Nanobody edits against a Kribbella recombinase family protein, design by design

The target is a recombinase family protein from Kribbella; the sequence shown may be only one domain of it.

Target sequence: MKLVHGDIMEIREKQKPYVAVYIRELPMMSASDFRRARDGLIRFGQSRGLKVDDIFEEKLESVPDAFTQMIAKLQAVKGNVLIIPGVHHLTGLGNHPMEVLAAFHSYGIEILIAGHVE

Starting nanobody, numbered sequentially along the chain: QVQLVESGGGLVQAGGSLRLSCAASGRTFDIFNMGWFRQAPGKEREIVGAIIWSLGLTYYADSVRGRVTISRDYAQNTVYLQMNSLKPEDTAVYYCAASSSPGLSRFVRGSEDNYWGQGTQVTVSS

The two are predicted to dock like this:
């Protein structure tokens, strides 16, 4: 529904997307490296005018619980943005990380890849 | 409030293939995860694989990765398990399961909160 004169304030509020960060522990990553990478994703979002609402951190373990909790949240909210450090953080689901990206795209989730958090 | 009915079990020769089906009915709009477990004689029930229902993304146990495929018919609330290159070690009762919560770890551990089918026997002969 579009509103004409209250619309700028309501549209800007509704155009403020829910922004999630997903980051997975990696075998070669120290605790300080992980925190630095996580903080870097928040700054990456800020540089794009995005305020991160939730951070989903996946443990090194094989079952991606943080991932499925994130999916539940993203499905509850429209206009979603997901920030990840790289596609290799999506391994373990589907047959290939590109399948995961395609599934998110079909659900209307915009994925931003920061590219510098290994 | 979710009922699960498996089909497709039976006897198959080693090296063969088998496809299991599981149809969900009832309050199926609440399903978050579906998947397959198996229980061999004298062993604990173990996860085979899972599918995040809305996205169609799959998770597989390491013991079967590369030999099984889980797929779904979203419109008919049906999940499938395609098993290839079957070994005698795959002999088990196979159970369909579903959950209404997003916790994949709780699902794959075989939580009592999961909905469970009655099971279908798969026997792999040498």

All the structures and binding outcomes below were predicted by a computational model; none of it was measured in an assay.

1. The first design paired p.Leu55Thr in CDR2 with p.Gly103Asp in CDR3. In the starting nanobody, Leu55 lay against the target's Ile71, Ala103 and Tyr107, while Gly103 only grazed Asp65, Thr68 and Gln69. Our model estimated that the pair diminished binding, so the starting nanobody stayed on as the incumbent. Thr55 kept Ile71 and Tyr107 but lost Ala103, and Asp103 put a negative charge near the target's own Asp65. The binder's Ser54 gained a backbone hydrogen bond to Tyr107, which evidently did not make up the difference. Repulsion between the two acids probably contributed, though the edits were not tested apart.

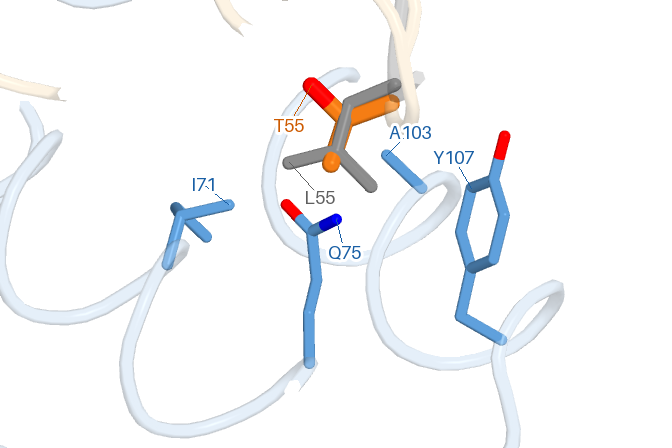
Close-up of p.Leu55Thr, with the old side chain in gray, the new one in orange and target residues Ile71, Gln75, Ala103 and Tyr107 in blue. Only one of the repeated predictions is pictured each time, with dashes for its possible hydrogen bonds; the text counts only contacts that most of the models share.

2. Next came p.Phe32Met in CDR1 together with p.Thr58Trp in CDR2. Phe32 sat against the target's Ile71 and Ala72. Thr58 shared a hydrogen bond with Gly94, backbone to backbone, in a target loop. Predicted binding strength for the double variant seems far lower than for the incumbent, which was kept. The model could not settle on a reliable placement for this binder, so there are no new contacts to read. Methionine lacks phenylalanine's aromatic ring and tryptophan is much bulkier than threonine; either change could plausibly have hurt, and this design cannot say which did.

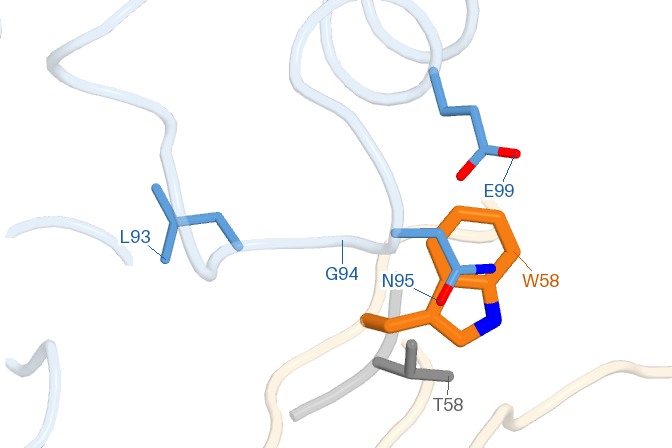
Close-up of p.Thr58Trp, with target residues Leu93, Gly94, Asn95 and Glu99 drawn.

3. This design changed two neighbours in CDR3, p.Pro102Ala and p.Gly103Ser. Pro102 made a backbone hydrogen bond to the target's Thr68 and rested on Ala72; Gly103 skimmed Asp65, Thr68 and Gln69. In the modelled variant, recognition of the target was better, and both edits were carried forward. Ala102 held on to the hydrogen bond to Thr68 but leaned on Gln69 instead of Ala72. Ser103 still made only light contact, now with Asp65 and Gln69, and the binder's Ile52 let go of Phe67. These contacts don't clearly explain the gain, and the credit can't be divided between the two edits.

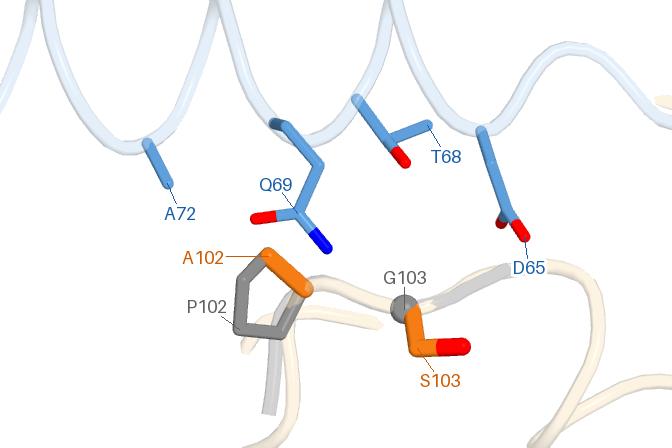
Close-up of p.Pro102Ala and p.Gly103Ser, with target residues Asp65, Thr68, Gln69 and Ala72 drawn.

4. Here p.Phe32Leu in CDR1 was combined with p.Ala102Pro, which put the starting proline back in CDR3. In the incumbent, Phe32 lay against Thr68, Ile71 and Ala72 on the target, and Ala102 paired a backbone hydrogen bond to Thr68 with contact on Gln69. Put simply, the two edits were predicted to make this binder stick to the target less tightly, and neither was kept. Pro102 preserved the hydrogen bond and touched both Gln69 and Ala72, and Ile52 regained Phe67. Leu32, however, merely brushed Ala72 and Gln75. The lost aromatic contact is the likelier culprit, but the pairing leaves that open.

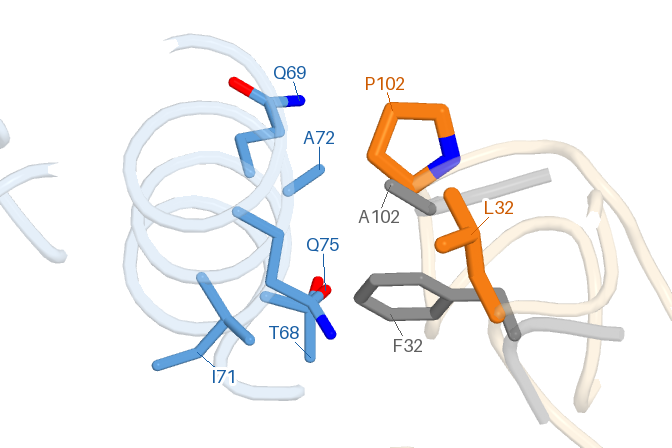
Close-up of p.Phe32Leu and p.Ala102Pro, with target residues Thr68, Gln69, Ile71, Ala72 and Gln75 drawn.

5. Two distant positions changed together: p.Phe29Ser in CDR1 and p.Ser105Arg in CDR3. Phe29 had no lasting contact with the target. Ser105 touched Val63 and hydrogen-bonded to Asp65, partly through its backbone. It would seem that this pair leaves predicted affinity for the target higher, and both edits joined the incumbent. Ser29 also stayed clear of the target. Arg105 kept the backbone hydrogen bond to Asp65 and formed salt bridges with Glu61 and Asp65, while the binder's Leu104 added a backbone hydrogen bond to Thr68. A positive charge facing two acids is a reasonable explanation, although p.Phe29Ser was never tested alone.

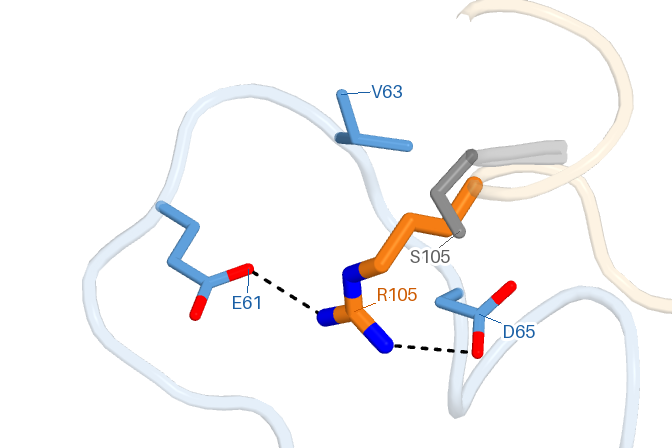
Close-up of p.Ser105Arg, with target residues Glu61, Val63 and Asp65 drawn.

6. Back in CDR2, this design joined p.Gly56Arg and p.Leu57Val. Gly56 just reached the target's Glu99, whereas Leu57 was well seated against Glu99, Val100 and Ala103. Our model estimated that the combination diminished binding, and the incumbent was unchanged. Arg56 found no stable partner on the target, not even the acidic Glu99. Val57 made only glancing contact with Phe67, Leu93, Gly94 and Ala103. Valine is shorter than leucine and probably fills this spot less well, though the arginine may have added to the loss.

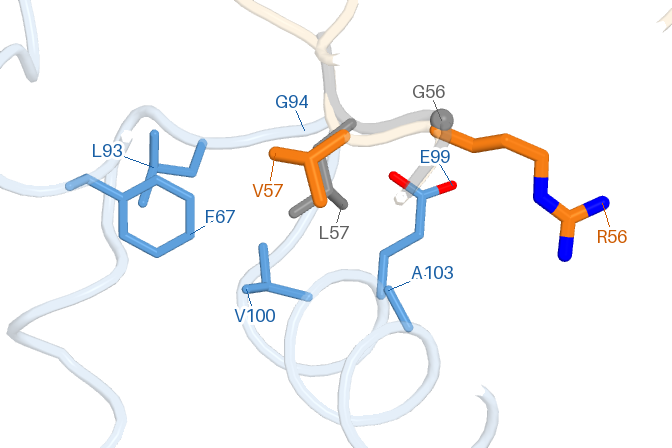
Close-up of p.Gly56Arg and p.Leu57Val, with target residues Phe67, Leu93, Gly94, Glu99, Val100 and Ala103 drawn.

7. This one took p.Leu55Met in CDR2 and p.Leu104His in CDR3. Leu55 rested on Ile71, Ala103, Phe104 and Tyr107 of the target. Leu104 nestled against Val63, Pro64 and Thr68, with backbone hydrogen bonds to Asp65 and Thr68. Predicted binding strength for the double variant seems lower than for the incumbent, which remained in place. Met55 kept every one of leucine's neighbours. His104 touched Pro64 and Asp65 and kept the bond to Asp65, but gave up Val63 and Thr68. Elsewhere, Leu57 lost Glu99 and Ser103 lost a hydrogen bond to Asp65. The contacts point towards the more polar histidine, without proving it.

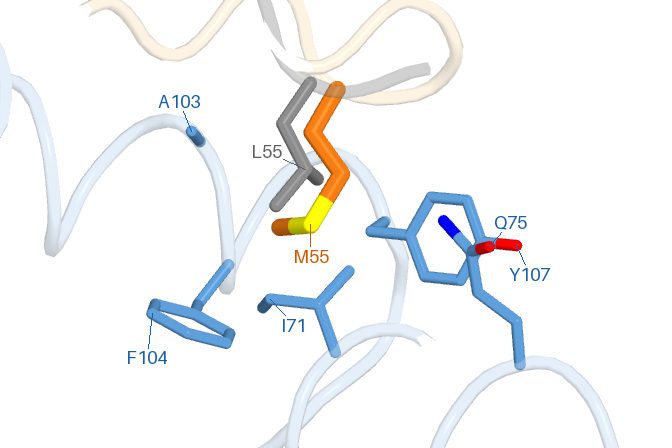
Close-up of p.Leu55Met, with target residues Ile71, Gln75, Ala103, Phe104 and Tyr107 drawn.

8. A single edit followed, p.Val108Met, late in CDR3. Val108 sat against the target's Val63. In the modelled variant, recognition of the target was poorer, and valine stayed in the incumbent. Met108 still touched Val63, so the direct contact survived. What disappeared was the backbone hydrogen bond from the binder's Leu104 to Thr68. Perhaps the longer side chain disturbed the loop slightly, but the contacts alone don't settle it.

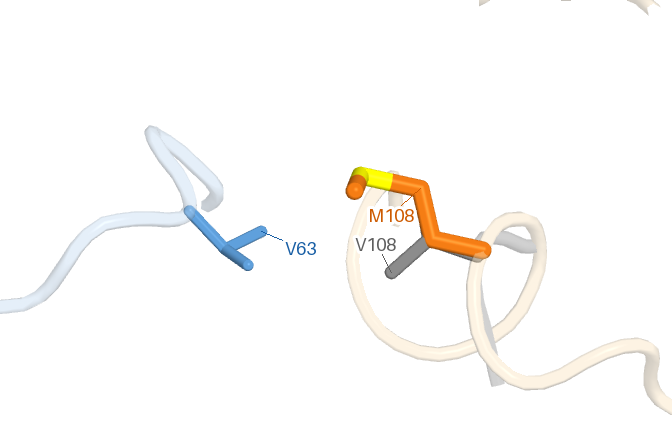
Close-up of p.Val108Met, with target residue Val63 drawn.

9. Position 57 came up again, this time alone, as p.Leu57Lys. The leucine it replaced lay against Glu99, Val100 and Ala103 on the target. Put simply, p.Leu57Lys was predicted to make this binder stick to the target far less tightly, and it was dropped. The model gave no dependable placement, so no new contacts can be described. A charged lysine is probably a poor substitute beside Val100 and Ala103, even with the acidic Glu99 nearby.

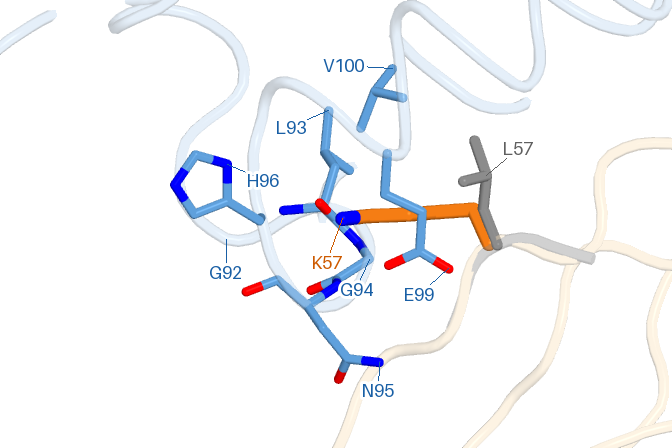
Close-up of p.Leu57Lys laid onto the earlier design's pose, with target residues Gly92, Leu93, Gly94, Asn95, His96, Glu99 and Val100 drawn.

10. The edit here was p.Asn114His, near the end of CDR3, where the asparagine made no lasting contact with the target. It would seem that p.Asn114His leaves predicted affinity for the target about where it was, and the incumbent kept its asparagine. His114 made no lasting contact either, which fits a position lying outside the interface.

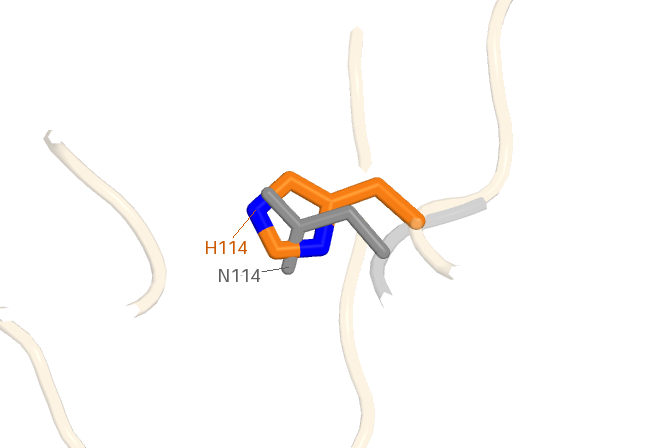
Close-up of p.Asn114His, with no target residue close enough to be drawn.

11. This design combined p.Leu57Phe in CDR2 with p.Ser103Gly in CDR3. Leu57 again sat on Glu99, Val100 and Ala103, while Ser103 now hydrogen-bonded to the target's Asp65. Our model estimated that the two edits together greatly diminished binding, and neither was carried forward. Phe57 actually reached more of the target, touching Phe67, Ile71, Val100, Ala103 and Phe104, though not Glu99. Gly103, with no side chain to offer a hydrogen bond, only skimmed Asp65, Thr68 and Gln69. That lost bond may be part of the story, as may phenylalanine's bulk; the design can't separate them.

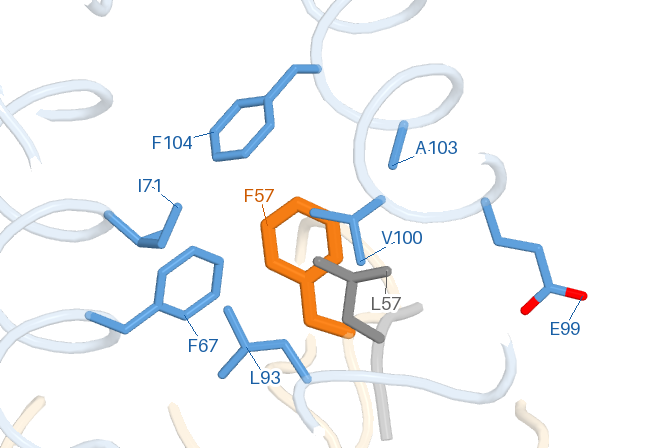
Close-up of p.Leu57Phe, with target residues Phe67, Ile71, Leu93, Glu99, Val100, Ala103 and Phe104 drawn.

12. Position 55 was then tested by itself with p.Leu55His. The leucine rested on Ile71, Ala103, Phe104 and Tyr107 of the target. Predicted binding strength for the p.Leu55His variant seems far lower than for the incumbent, which kept its leucine. His55 still met Ala103, Phe104 and Tyr107 but swapped Ile71 for the polar Gln75, and Ser54 gained a backbone hydrogen bond to Tyr107. A polar ring is probably a worse match than leucine for this largely greasy patch.

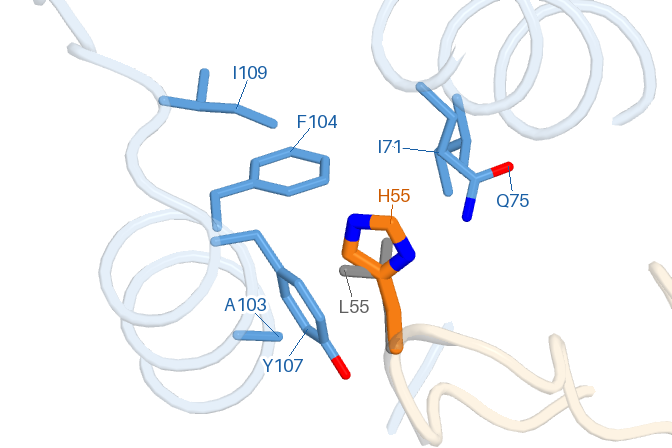
Close-up of p.Leu55His, with target residues Ile71, Gln75, Ala103, Phe104, Tyr107 and Ile109 drawn.

13. In CDR1, p.Asn33Phe replaced an asparagine that had no lasting contact with the target. In the modelled variant, recognition of the target was better, and Phe33 entered the incumbent. The new ring lay against Thr68, while the binder's Ile52 gave up its own contact with that residue. The likely benefit is added nonpolar surface at the interface, and since the edit was made alone, the predicted gain belongs to it.

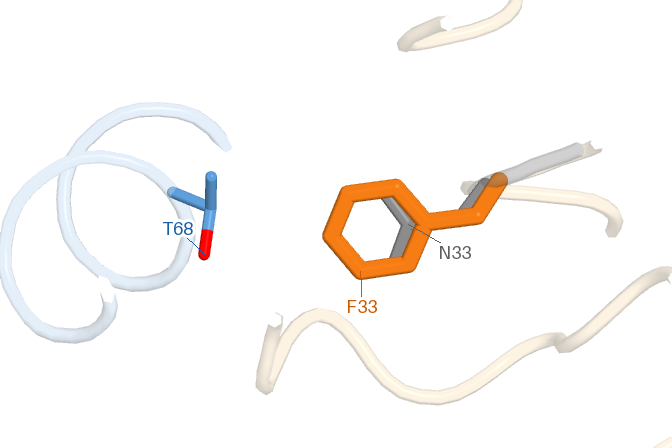
Close-up of p.Asn33Phe, with target residue Thr68 drawn.

14. Next door, p.Phe32Leu was tested alone. Phe32 lay against Thr68, Ile71 and Ala72 on the target. Put simply, p.Phe32Leu was predicted to make this binder stick to the target far less tightly, and the phenylalanine was retained. Leu32 managed only fleeting contact with Ala72 and Gln75. Ile52 picked up Phe67 and Thr68, and Leu57 picked up Phe67, yet these did not compensate. Leucine's smaller, non-aromatic side chain probably can't cover the same surface.

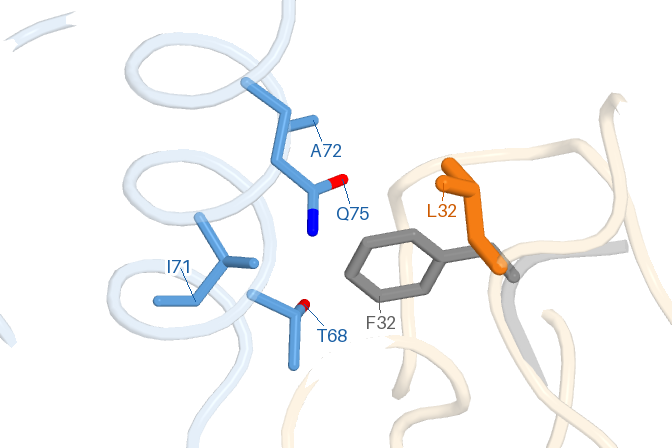
Close-up of p.Phe32Leu, with target residues Thr68, Ile71, Ala72 and Gln75 drawn.

15. This design paired p.Ser54Thr in CDR2 with p.Asn114Asp in CDR3. Ser54 hydrogen-bonded to the target's Gln75; Asn114 touched nothing on the target. It would seem that the pair leaves predicted affinity for the target about where it was, so the incumbent stood. Thr54 kept the hydrogen bond to Gln75, as expected from a side chain that also carries a hydroxyl, and Asp114 remained out of contact.

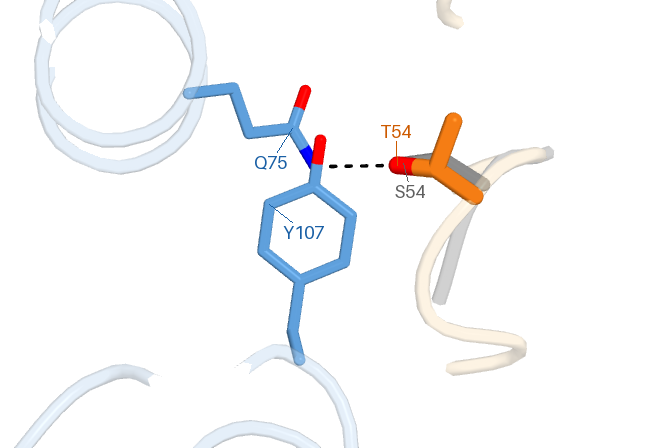
Close-up of p.Ser54Thr, with target residues Gln75 and Tyr107 drawn.

The best design overall was therefore the one carrying p.Phe29Ser, p.Asn33Phe, p.Pro102Ala, p.Gly103Ser and p.Ser105Arg, predicted to bind far better than the starting nanobody.

Final nanobody: QVQLVESGGGLVQAGGSLRLSCAASGRTSDIFFMGWFRQAPGKEREIVGAIIWSLGLTYYADSVRGRVTISRDYAQNTVYLQMNSLKPEDTAVYYCAASSSASLRRFVRGSEDNYWGQGTQVTVSS

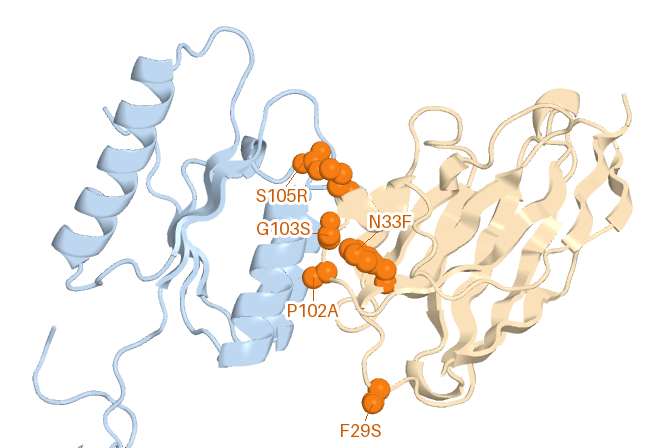
The whole final complex, with the target in pale blue, the binder in pale orange and the side chains that differ from the start as orange spheres.

So what does this target want from a binder? In CDR1, the predictions favor aromatic side chains. Phe32 covers Thr68, Ile71 and Ala72, and leucine alone was a costly swap there. Phe33 adds contact with Thr68 and was the only improving edit tested singly.

In CDR2, keep leucine at 55 and 57, which face a mostly nonpolar patch including Ile71, Val100, Ala103 and Tyr107. Histidine at 55 and lysine at 57 were each predicted to be very damaging alone. Threonine or methionine at 55, and valine or phenylalanine at 57, also did worse, but always alongside another edit. A small hydroxyl side chain at 54 suits Gln75. Leave Thr58 as it is, with the caveat that tryptophan was only tried together with Met32.

In CDR3, the predictions favor Ala102 with Ser103, and Arg105 beside the acidic Asp65, although each gain came from a pair of edits. The final model shows Arg105 against Asp65 but no longer a clear salt bridge, so treat the charge argument as plausible rather than settled. Avoid adding an acid near Asp65. Keep Leu104 for its contacts with Val63, Pro64 and Thr68, and Val108 rather than methionine. Position 114 looks free to vary, and is unlikely to be where affinity is won.